# Designing a minibinder against a helix and a strand edge of prefoldin

A site made of a helix lying beside a β-strand poses a mixed chemical problem. The strand offers backbone groups for hydrogen bonding, while the helix intersperses nonpolar side chains with charged ones, which are costly to bury without a partner. Here such a site belongs to prefoldin subunit alpha from a Candidatus Diapherotrites archaeon, and the binder is a 63-residue miniprotein.

Target sequence: MVEKKVQLTGNQLIQMANQEKQKLAQINDQVARFQEFKTELLAAKDVLTEIEKNKKGDKILINLGAGVYMNMTIDETSKAISSLSGNVFKEKNSKELIKVLDNKIKNMNKTISKIAEDQQKAMARVNQLEQVLNAGRQHTQKQRAAQN

Starting binder: SQNISAFPFRDLQGQLVIYPGNFLRTIEEIPNLTEEGKREVKRMYREGASLEELRAAVRRFLQ

Folding the sequences together gives this model.
Amino acid sequence: MVEKKVQLTGNQLIQMANQEKQKLAQINDQVARFQEFKTELLAAKDVLTEIEKNKKGDKILINLGAGVYMNMTIDETSKAISSLSGNVFKEKNSKELIKVLDNKIKNMNKTISKIAEDQQKAMARVNQLEQVLNAGRQHTQKQRAAQN
Amino acid sequence: SQNISAFPFRDLQGQLVIYPGNFLRTIEEIPNLTEEGKREVKRMYREGASLEELRAAVRRFLQ
């Protein structure tokens, strides 16, 4: 059985490079979305953790923007309200919520790690194709300069 | 870059402040943060520093 050799034209290489760049862009967007969600989980955990360090009656400031702050008194340090869906809200233990957030962050880290492998592979393929295309451009430019 | 939806910051006097929303705007809002501090914290943020590292850096650059 004879192994088939595939030759690629310059146009085929350009098409492959564009396809790999599109794939890389999709992977980059996916990574960005997961990183954003992870950061939201971390921010929620940070606020719950900081509030737990306080006692009922403690005063905190809420920044409203434009240099305006509102003075607030903490009513509850050990519970927070969670959104279940739409307009449905439920009060939950703060430590339980932190554990749920930690578990979601752990799972998100695993997901991001798996996608990062795909990102590295796509980046390597793009770099390889760009190197081949750049070599072709330099060869063409040398041919044109030699003819002039 | 990461989207920090809330930034709790405890100042040198122990006062907790909650900064909701855009982190780059938060850095411009924090009182007594030097211009050098703003630049450094924004650089750290763009490089993906943790929230704990960002809080420590802000604290270091307070006047």

All structures and binding changes described here come from a model's prediction for each variant, and none is measured. Each trial applies script-chosen mutations to the parent sequence, meaning the best design so far, and is compared with it. Mutations always refer to the binder.

## Trial 1: R10M, Y19W and E29P

Arg10, on the binder's first strand, forms a salt bridge with target Glu50 and a hydrogen bond to Asn54. Tyr19, on the second strand, rests against target Asn63 and Tyr69. Glu29, in the first helix, hydrogen-bonds to the target backbone at Ala66 and Gly67.

On a quick pass, the prediction is that these mutations hurt binding badly. The model cannot place the variant reliably, so new contacts are unknown. Methionine cannot form the salt bridge and proline tends to disrupt helices, either of which could be responsible.

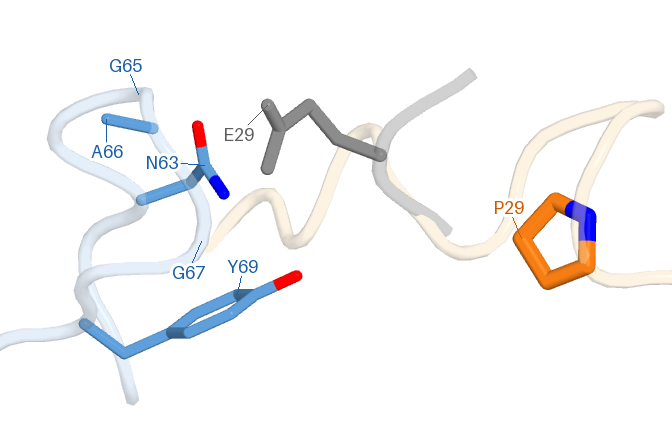
E29P is laid onto the parent's pose, with the old side chain in gray, the new one in orange, and target residues including Ala66, Gly67 and Tyr69 in blue. The close-ups each come from a single predicted structure, whose polar contacts are dashed; the text goes by what most predictions agree on, which may be fewer bonds.

## Trial 2: Q2V, P20T and T34S

All three positions lie in binder loops. Gln2 hydrogen-bonds to target Thr39, Pro20 leans on target Asn63, and Thr34 has no lasting contact with the target.

Our model suggests that the combination greatly enhances recognition of the target, and it becomes the parent sequence. Val2 lies against target Gln35, Glu36 and Thr39, while Thr20 pairs backbone to backbone with Asn63. Binder Asn3, Ile4 and Tyr19 give up some packing. Threonine has the backbone NH that proline lacks, so extended strand pairing is a plausible source of the gain, although its share cannot be separated from the others.

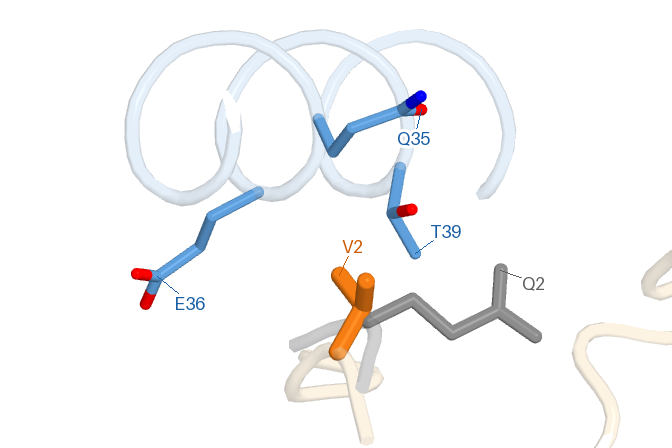
Q2V is shown beside target Gln35, Glu36 and Thr39.

## Trial 3: I4E and A6I

In the binder's N-terminal loop, Ile4 grazes target Thr39, and Ala6 only just reaches target Ala43 and Val47.

The pair is predicted to be unfavorable for binding and is dropped. Glu4 finds no stable partner, and Ile6 makes no more than the marginal contact that alanine did. Binder Val2 also loses its packing against target Glu36 and Thr39, and binder Pro8 against target Glu50. The loop may have shifted without gaining anything in return.

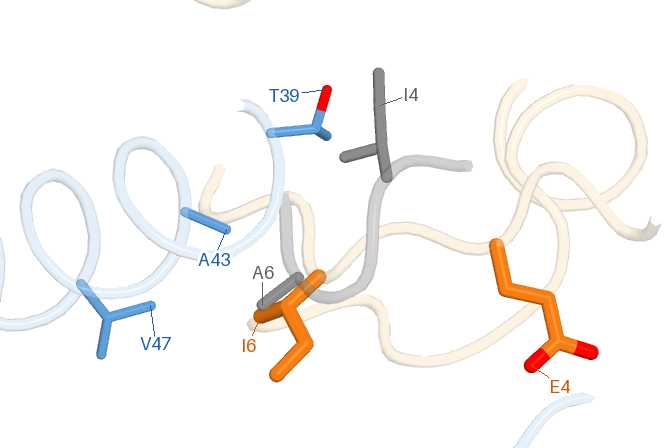
A6I and I4E appear with target Thr39, Ala43 and Val47.

## Trial 4: I18V and L51Y

Ile18, on the second strand, contacts target Val47 and Ile62 while its backbone pairs with Leu61 and Asn63. Leu51, in the third helix, sits against target Leu42 and Ala43.

If these mutations are introduced, binding is expected to improve, so both enter the parent sequence. Val18 preserves the isoleucine's contacts. Tyr51 covers target Thr39, Leu42, Ala43 and Asp46 and hydrogen-bonds to that aspartate. Binder Glu52 gains a salt bridge to target Lys38 and contact with Leu42, and binder Tyr19 again meets target Tyr69. The contacts point toward Tyr51, whose ring and hydroxyl suit a partly nonpolar, partly acidic surface, but the trial does not isolate it.

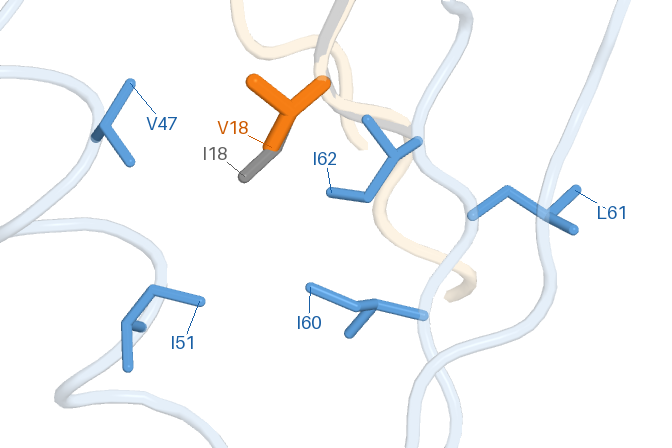
I18V is drawn among target Val47, Ile51, Ile60, Leu61 and Ile62.

## Trial 5: P8L, R10S and E29D

Pro8, on the first strand, lies against target Asp46, Val47 and Glu50, and Arg10 engages target Glu50 and Asn54. In this parent, Glu29 hydrogen-bonds to target Asn63 and Tyr69.

At first look, the modelled set seems to hurt binding severely. No dependable complex emerges. Serine and aspartate may be too short to reach the old polar partners, and leucine may fit poorly in the space proline occupied.

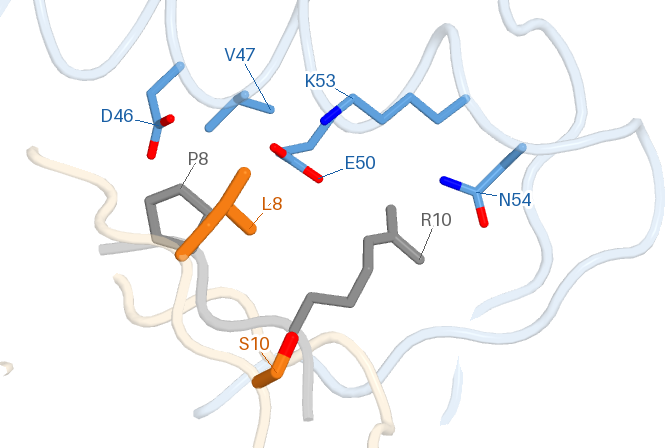
P8L and R10S are shown with target Asp46, Val47, Glu50, Lys53 and Asn54.

## Trial 6: N3D, V18F and R55V

Asn3 brushes target Glu36 and Thr39, and Val18 nestles against target Val47 and Ile62. Arg55, in the third helix, forms a salt bridge with target Asp46.

Our model suggests that these changes strongly hinder recognition, leaving the binder's position uncertain. Phenylalanine may crowd the space between the target's helix and strand. The other mutations remove a positive charge and add a negative one, probably a poor exchange beside an acidic helix.

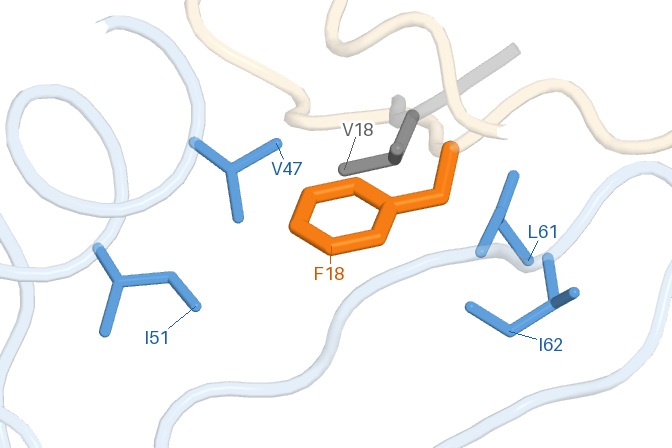
V18F appears with target Val47, Ile51, Leu61 and Ile62.

## Trial 7: N3A and Y19P

Asn3 lies at the fringe of the interface near target Glu36 and Thr39, whereas Tyr19 presses against target Asn63 and Tyr69.

This pair is computed to be highly unfavorable for binding, and no reliable arrangement is found. Proline is the likelier cause, since it removes the aromatic ring and could distort the strand between binder residues 18 and 20, both of which pair with the target backbone.

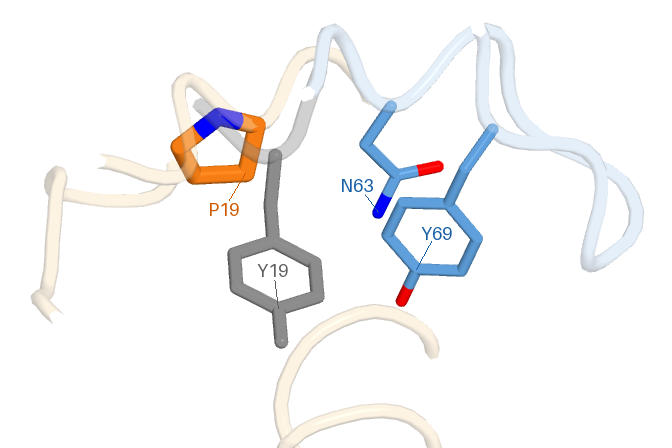
Y19P is shown next to target Asn63 and Tyr69.

## Trial 8: R10S and E29Y

Both original residues make polar contacts, Arg10 with target Glu50 and Asn54, and Glu29 with target Asn63 and Tyr69.

If both are replaced in this way, binding is predicted to weaken sharply. The modelled complex is too uncertain to inspect. R10S is shared with trial 5, which hints that the salt bridge matters, but Glu29 changes on both occasions and is an equally possible cause.

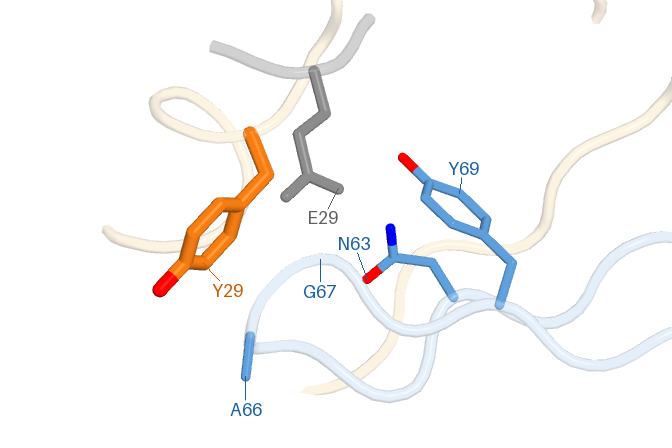
E29Y is drawn with target Asn63, Ala66, Gly67 and Tyr69.

## Trial 9: V17M and R55Q

Val17, on the second strand, touches target Leu61 and Tyr69. Arg55 pairs its charge with target Asp46.

A quick reading of the prediction shows binding badly hurt, with no settled placement on the target. Glutamine can hydrogen-bond but cannot supply arginine's charge. Methionine gives up the compact β-branched shape that suits a strand. Either loss might explain the result.

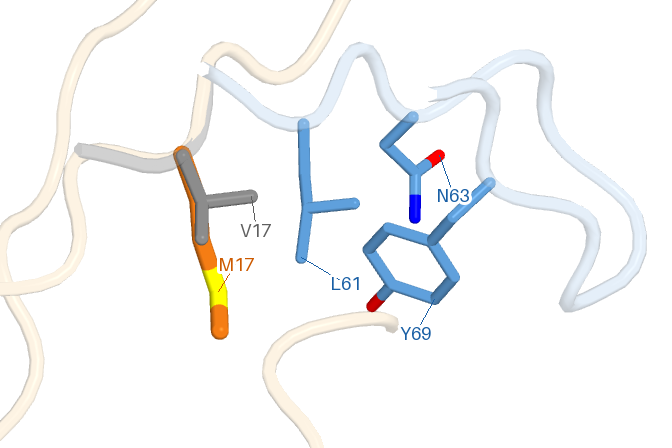
V17M appears beside target Leu61, Asn63 and Tyr69.

## Trial 10: V18N, Y51W and E52T

Val18 faces target Val47 and Ile62. Tyr51 spans the target helix from Thr39 to Asp46, and Glu52 forms a salt bridge with target Lys38.

The model suggests that this set greatly hinders recognition, and it offers no trustworthy contacts. Asparagine would put a polar amide into nonpolar surroundings, tryptophan lacks the tyrosine hydroxyl, and threonine is uncharged. Any of these mismatches could contribute.

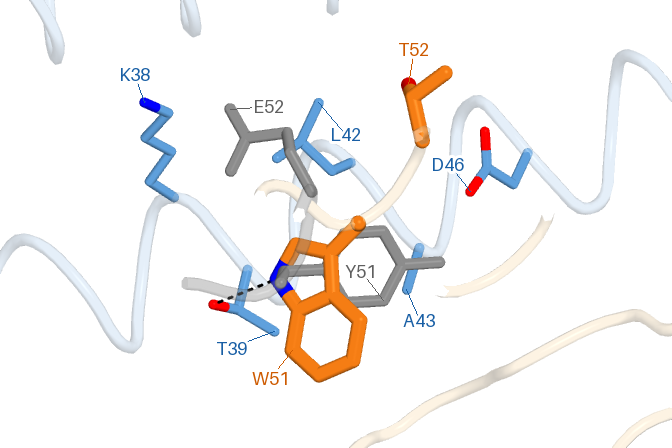
Y51W and E52T are shown with target Lys38, Thr39, Leu42, Ala43 and Asp46.

## Trial 11: R10Q and Y19L

Arg10 bonds to both the side chain and backbone of target Glu50, as well as to Asn54. Tyr19 lies on target Asn63 and Tyr69.

The pair is predicted to be very unfavorable for binding, and the binder cannot be positioned with confidence. Glu29 is intact this time, so changing it is not required for such a loss. The interface may need the positive charge at position 10, the flat ring at position 19, or both.

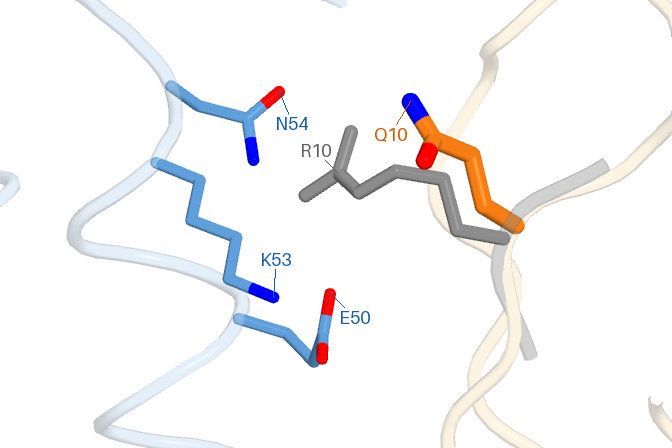
R10Q is drawn near target Glu50, Lys53 and Asn54.

## Trial 12: A6L and V18I

Ala6 makes only glancing contact with target Ala43 and Val47. Val18, which here reverts to the starting residue, touches target Val47 and Ile62.

If these mutations are introduced, binding is expected to improve, and the variant becomes the parent sequence. Leu6 now packs against target Ala43 and Val47. Ile18 retains the backbone pairing and the contact with target Ile62, while binder Pro8 loses its packing against target Glu50. Leucine probably reaches a nonpolar patch that alanine, and the differently branched isoleucine of trial 3, only graze. The reversion may also contribute.

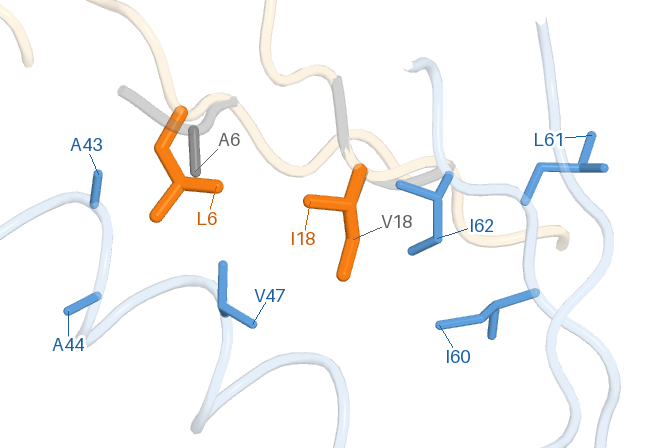
V18I and A6L appear with target Ala43, Ala44, Val47, Ile60, Leu61 and Ile62.

## Trial 13: Y19L and E29K

In this parent, Tyr19 rests on target Asn63, and Glu29 hydrogen-bonds to target Asn63 and Tyr69.

On a quick pass, the pair seems to hurt predicted binding severely. Leu19 scarcely reaches target Asn63 and Tyr69, and Lys29 merely skims Tyr69, without the former hydrogen bonds. Binder Gln15 and Thr20 pick up new contacts, but Leu6 loses its packing with target Val47, and Val17 with target Tyr69. Loosening the hold around Asn63 and Tyr69 may therefore disturb the wider interface.

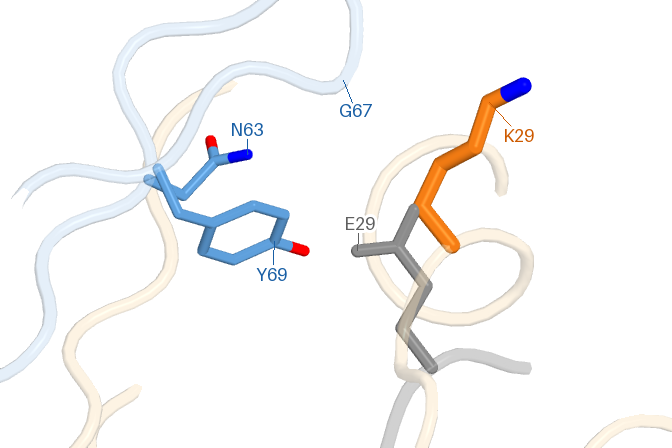
E29K is shown with target Asn63, Gly67 and Tyr69.

## Trial 14: N3A and I18F

Asn3 lightly touches target Glu36 and Thr39. Ile18 sits against target Ile62 and pairs with the backbone of Leu61 and Asn63.

Our model suggests that these mutations strongly hinder recognition, and it yields no credible complex. As in trial 6, phenylalanine may be too bulky for position 18. Asn3 changes in both trials too, although its marginal contact makes it the less likely cause.

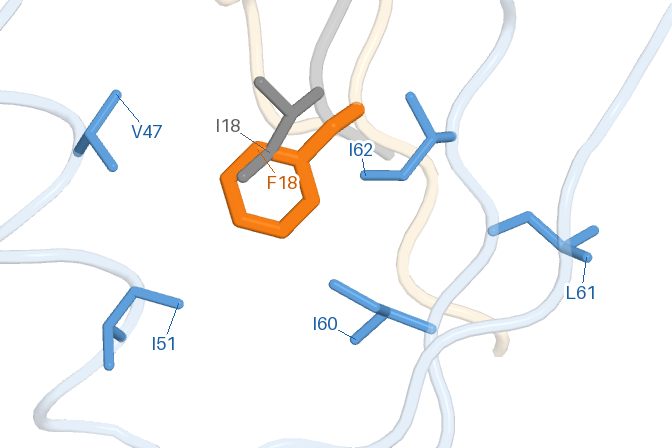
I18F is drawn among target Val47, Ile51, Ile60, Leu61 and Ile62.

## Trial 15: L6E, V17M and R55I

Leu6 covers target Ala43 and Val47, Val17 meets target Leu61 and Tyr69, and Arg55 bridges to target Asp46.

The set is computed to be highly unfavorable for binding, with the bound geometry unresolved. Glutamate would bring a negative charge to a nonpolar patch near target Asp46, just as that aspartate loses its arginine partner. Positions 17 and 55 change together as they do in trial 9, so their effects remain entangled.

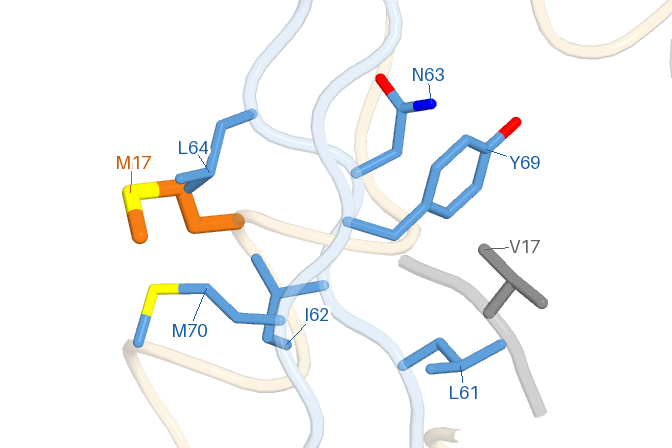
V17M is laid onto the parent's pose near target residues including Leu61, Asn63 and Tyr69.

## Trial 16: L16Q, Y19W and Y51F

Leu16, on the second strand, tucks against target Glu50, Ile51 and Ile60 and pairs with the backbone of Leu61. Binder Tyr19 touches target Asn63, and binder Tyr51 hydrogen-bonds to target Asp46.

With these mutations introduced, binding is expected to weaken greatly, and no new contacts can be assigned. Plausible costs include a polar glutamine among the target's isoleucines, a larger ring at position 19, and the missing hydroxyl at position 51.

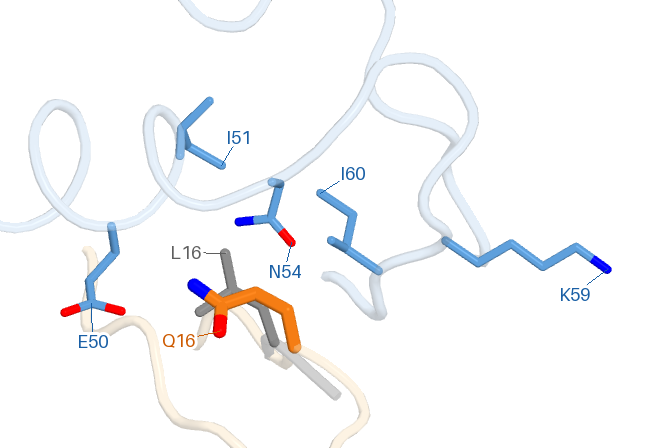
L16Q appears with target Glu50, Ile51, Asn54, Lys59 and Ile60.

## Trial 17: L6I, L16F and Y51D

Leu6 lies on target Ala43 and Val47, and Leu16 on target Glu50, Ile51 and Ile60. Binder Tyr51 covers the target helix around Leu42 and Asp46.

At first look, these changes seem to hurt modelled binding badly, leaving no well-defined complex. Aspartate at position 51 both removes the ring and risks repelling target Asp46. Reshaping the two leucines could spoil their fit as well.

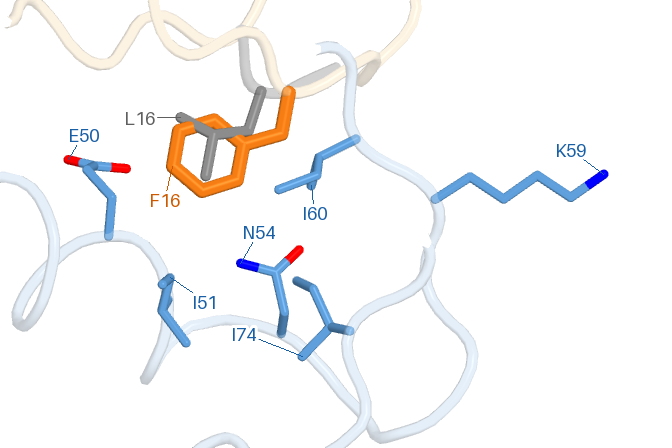
L16F is shown among target residues including Glu50, Ile51, Ile60 and Ile74.

## Trial 18: T20W, R25Y and Y51V

Thr20 hydrogen-bonds to the backbone of target Asn63, and Arg25, in the first helix, skims target Ala66 and Gly67. Tyr51 contacts target Thr39, Leu42, Ala43 and Asp46.

Our model suggests that the combination severely hinders recognition, and it cannot locate the binder reliably. Valine is probably too short to cover tyrosine's patch and has no hydroxyl. Tryptophan keeps a backbone NH but may crowd the end of the strand.

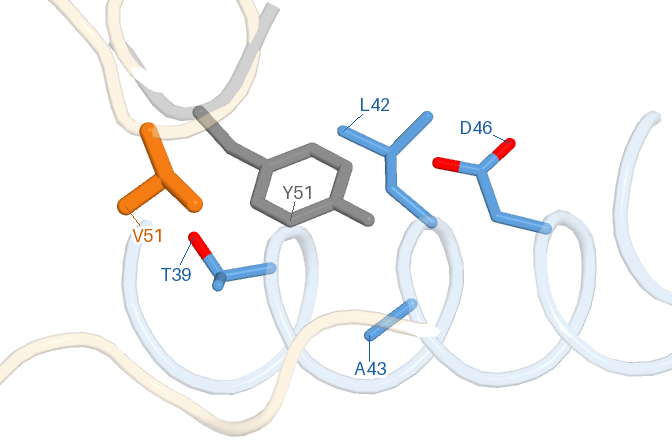
Y51V is laid onto the parent's pose beside target Thr39, Leu42, Ala43 and Asp46.

## What this target wants from a binder

The best design comes from trial 12 and is predicted to bind far better than the start. It carries Q2V, A6L, P20T, T34S and L51Y, with position 18 back at isoleucine.

Final binder: SVNISLFPFRDLQGQLVIYTGNFLRTIEEIPNLSEEGKREVKRMYREGASYEELRAAVRRFLQ

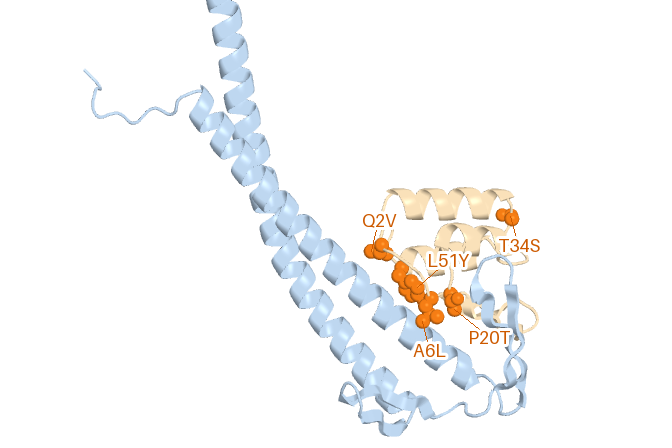
The whole final complex shows the target in pale blue and the binder in pale orange, with side chains that differ from the start as orange spheres.

Because every trial combines mutations, preferences at single positions are inferences. The predictions favor a binder strand that pairs with target Leu61 and Asn63 through the backbones of positions 16, 18 and 20. They favor aliphatic side chains along it, namely Leu16, Val17 and isoleucine or valine at 18, followed by Tyr19 and a small polar residue such as Thr20.

Against the target helix, they favor nonpolar binder residues at Val2, Leu6 and Pro8, and a ring bearing a hydroxyl at Tyr51. Around these, binder Arg10, Glu52 and Arg55 complement the charges of target Glu50, Lys38 and Asp46 respectively, while binder Glu29 hydrogen-bonds to target Asn63 and Tyr69.

The predictions disfavor variants that put proline into the binder's pairing strand, aromatic or polar side chains at 16 or 18, or new acidic residues near the target's acidic helix. They also disfavor every variant tried that replaces the binder's salt-bridging residues, Glu29, Tyr19 or Tyr51.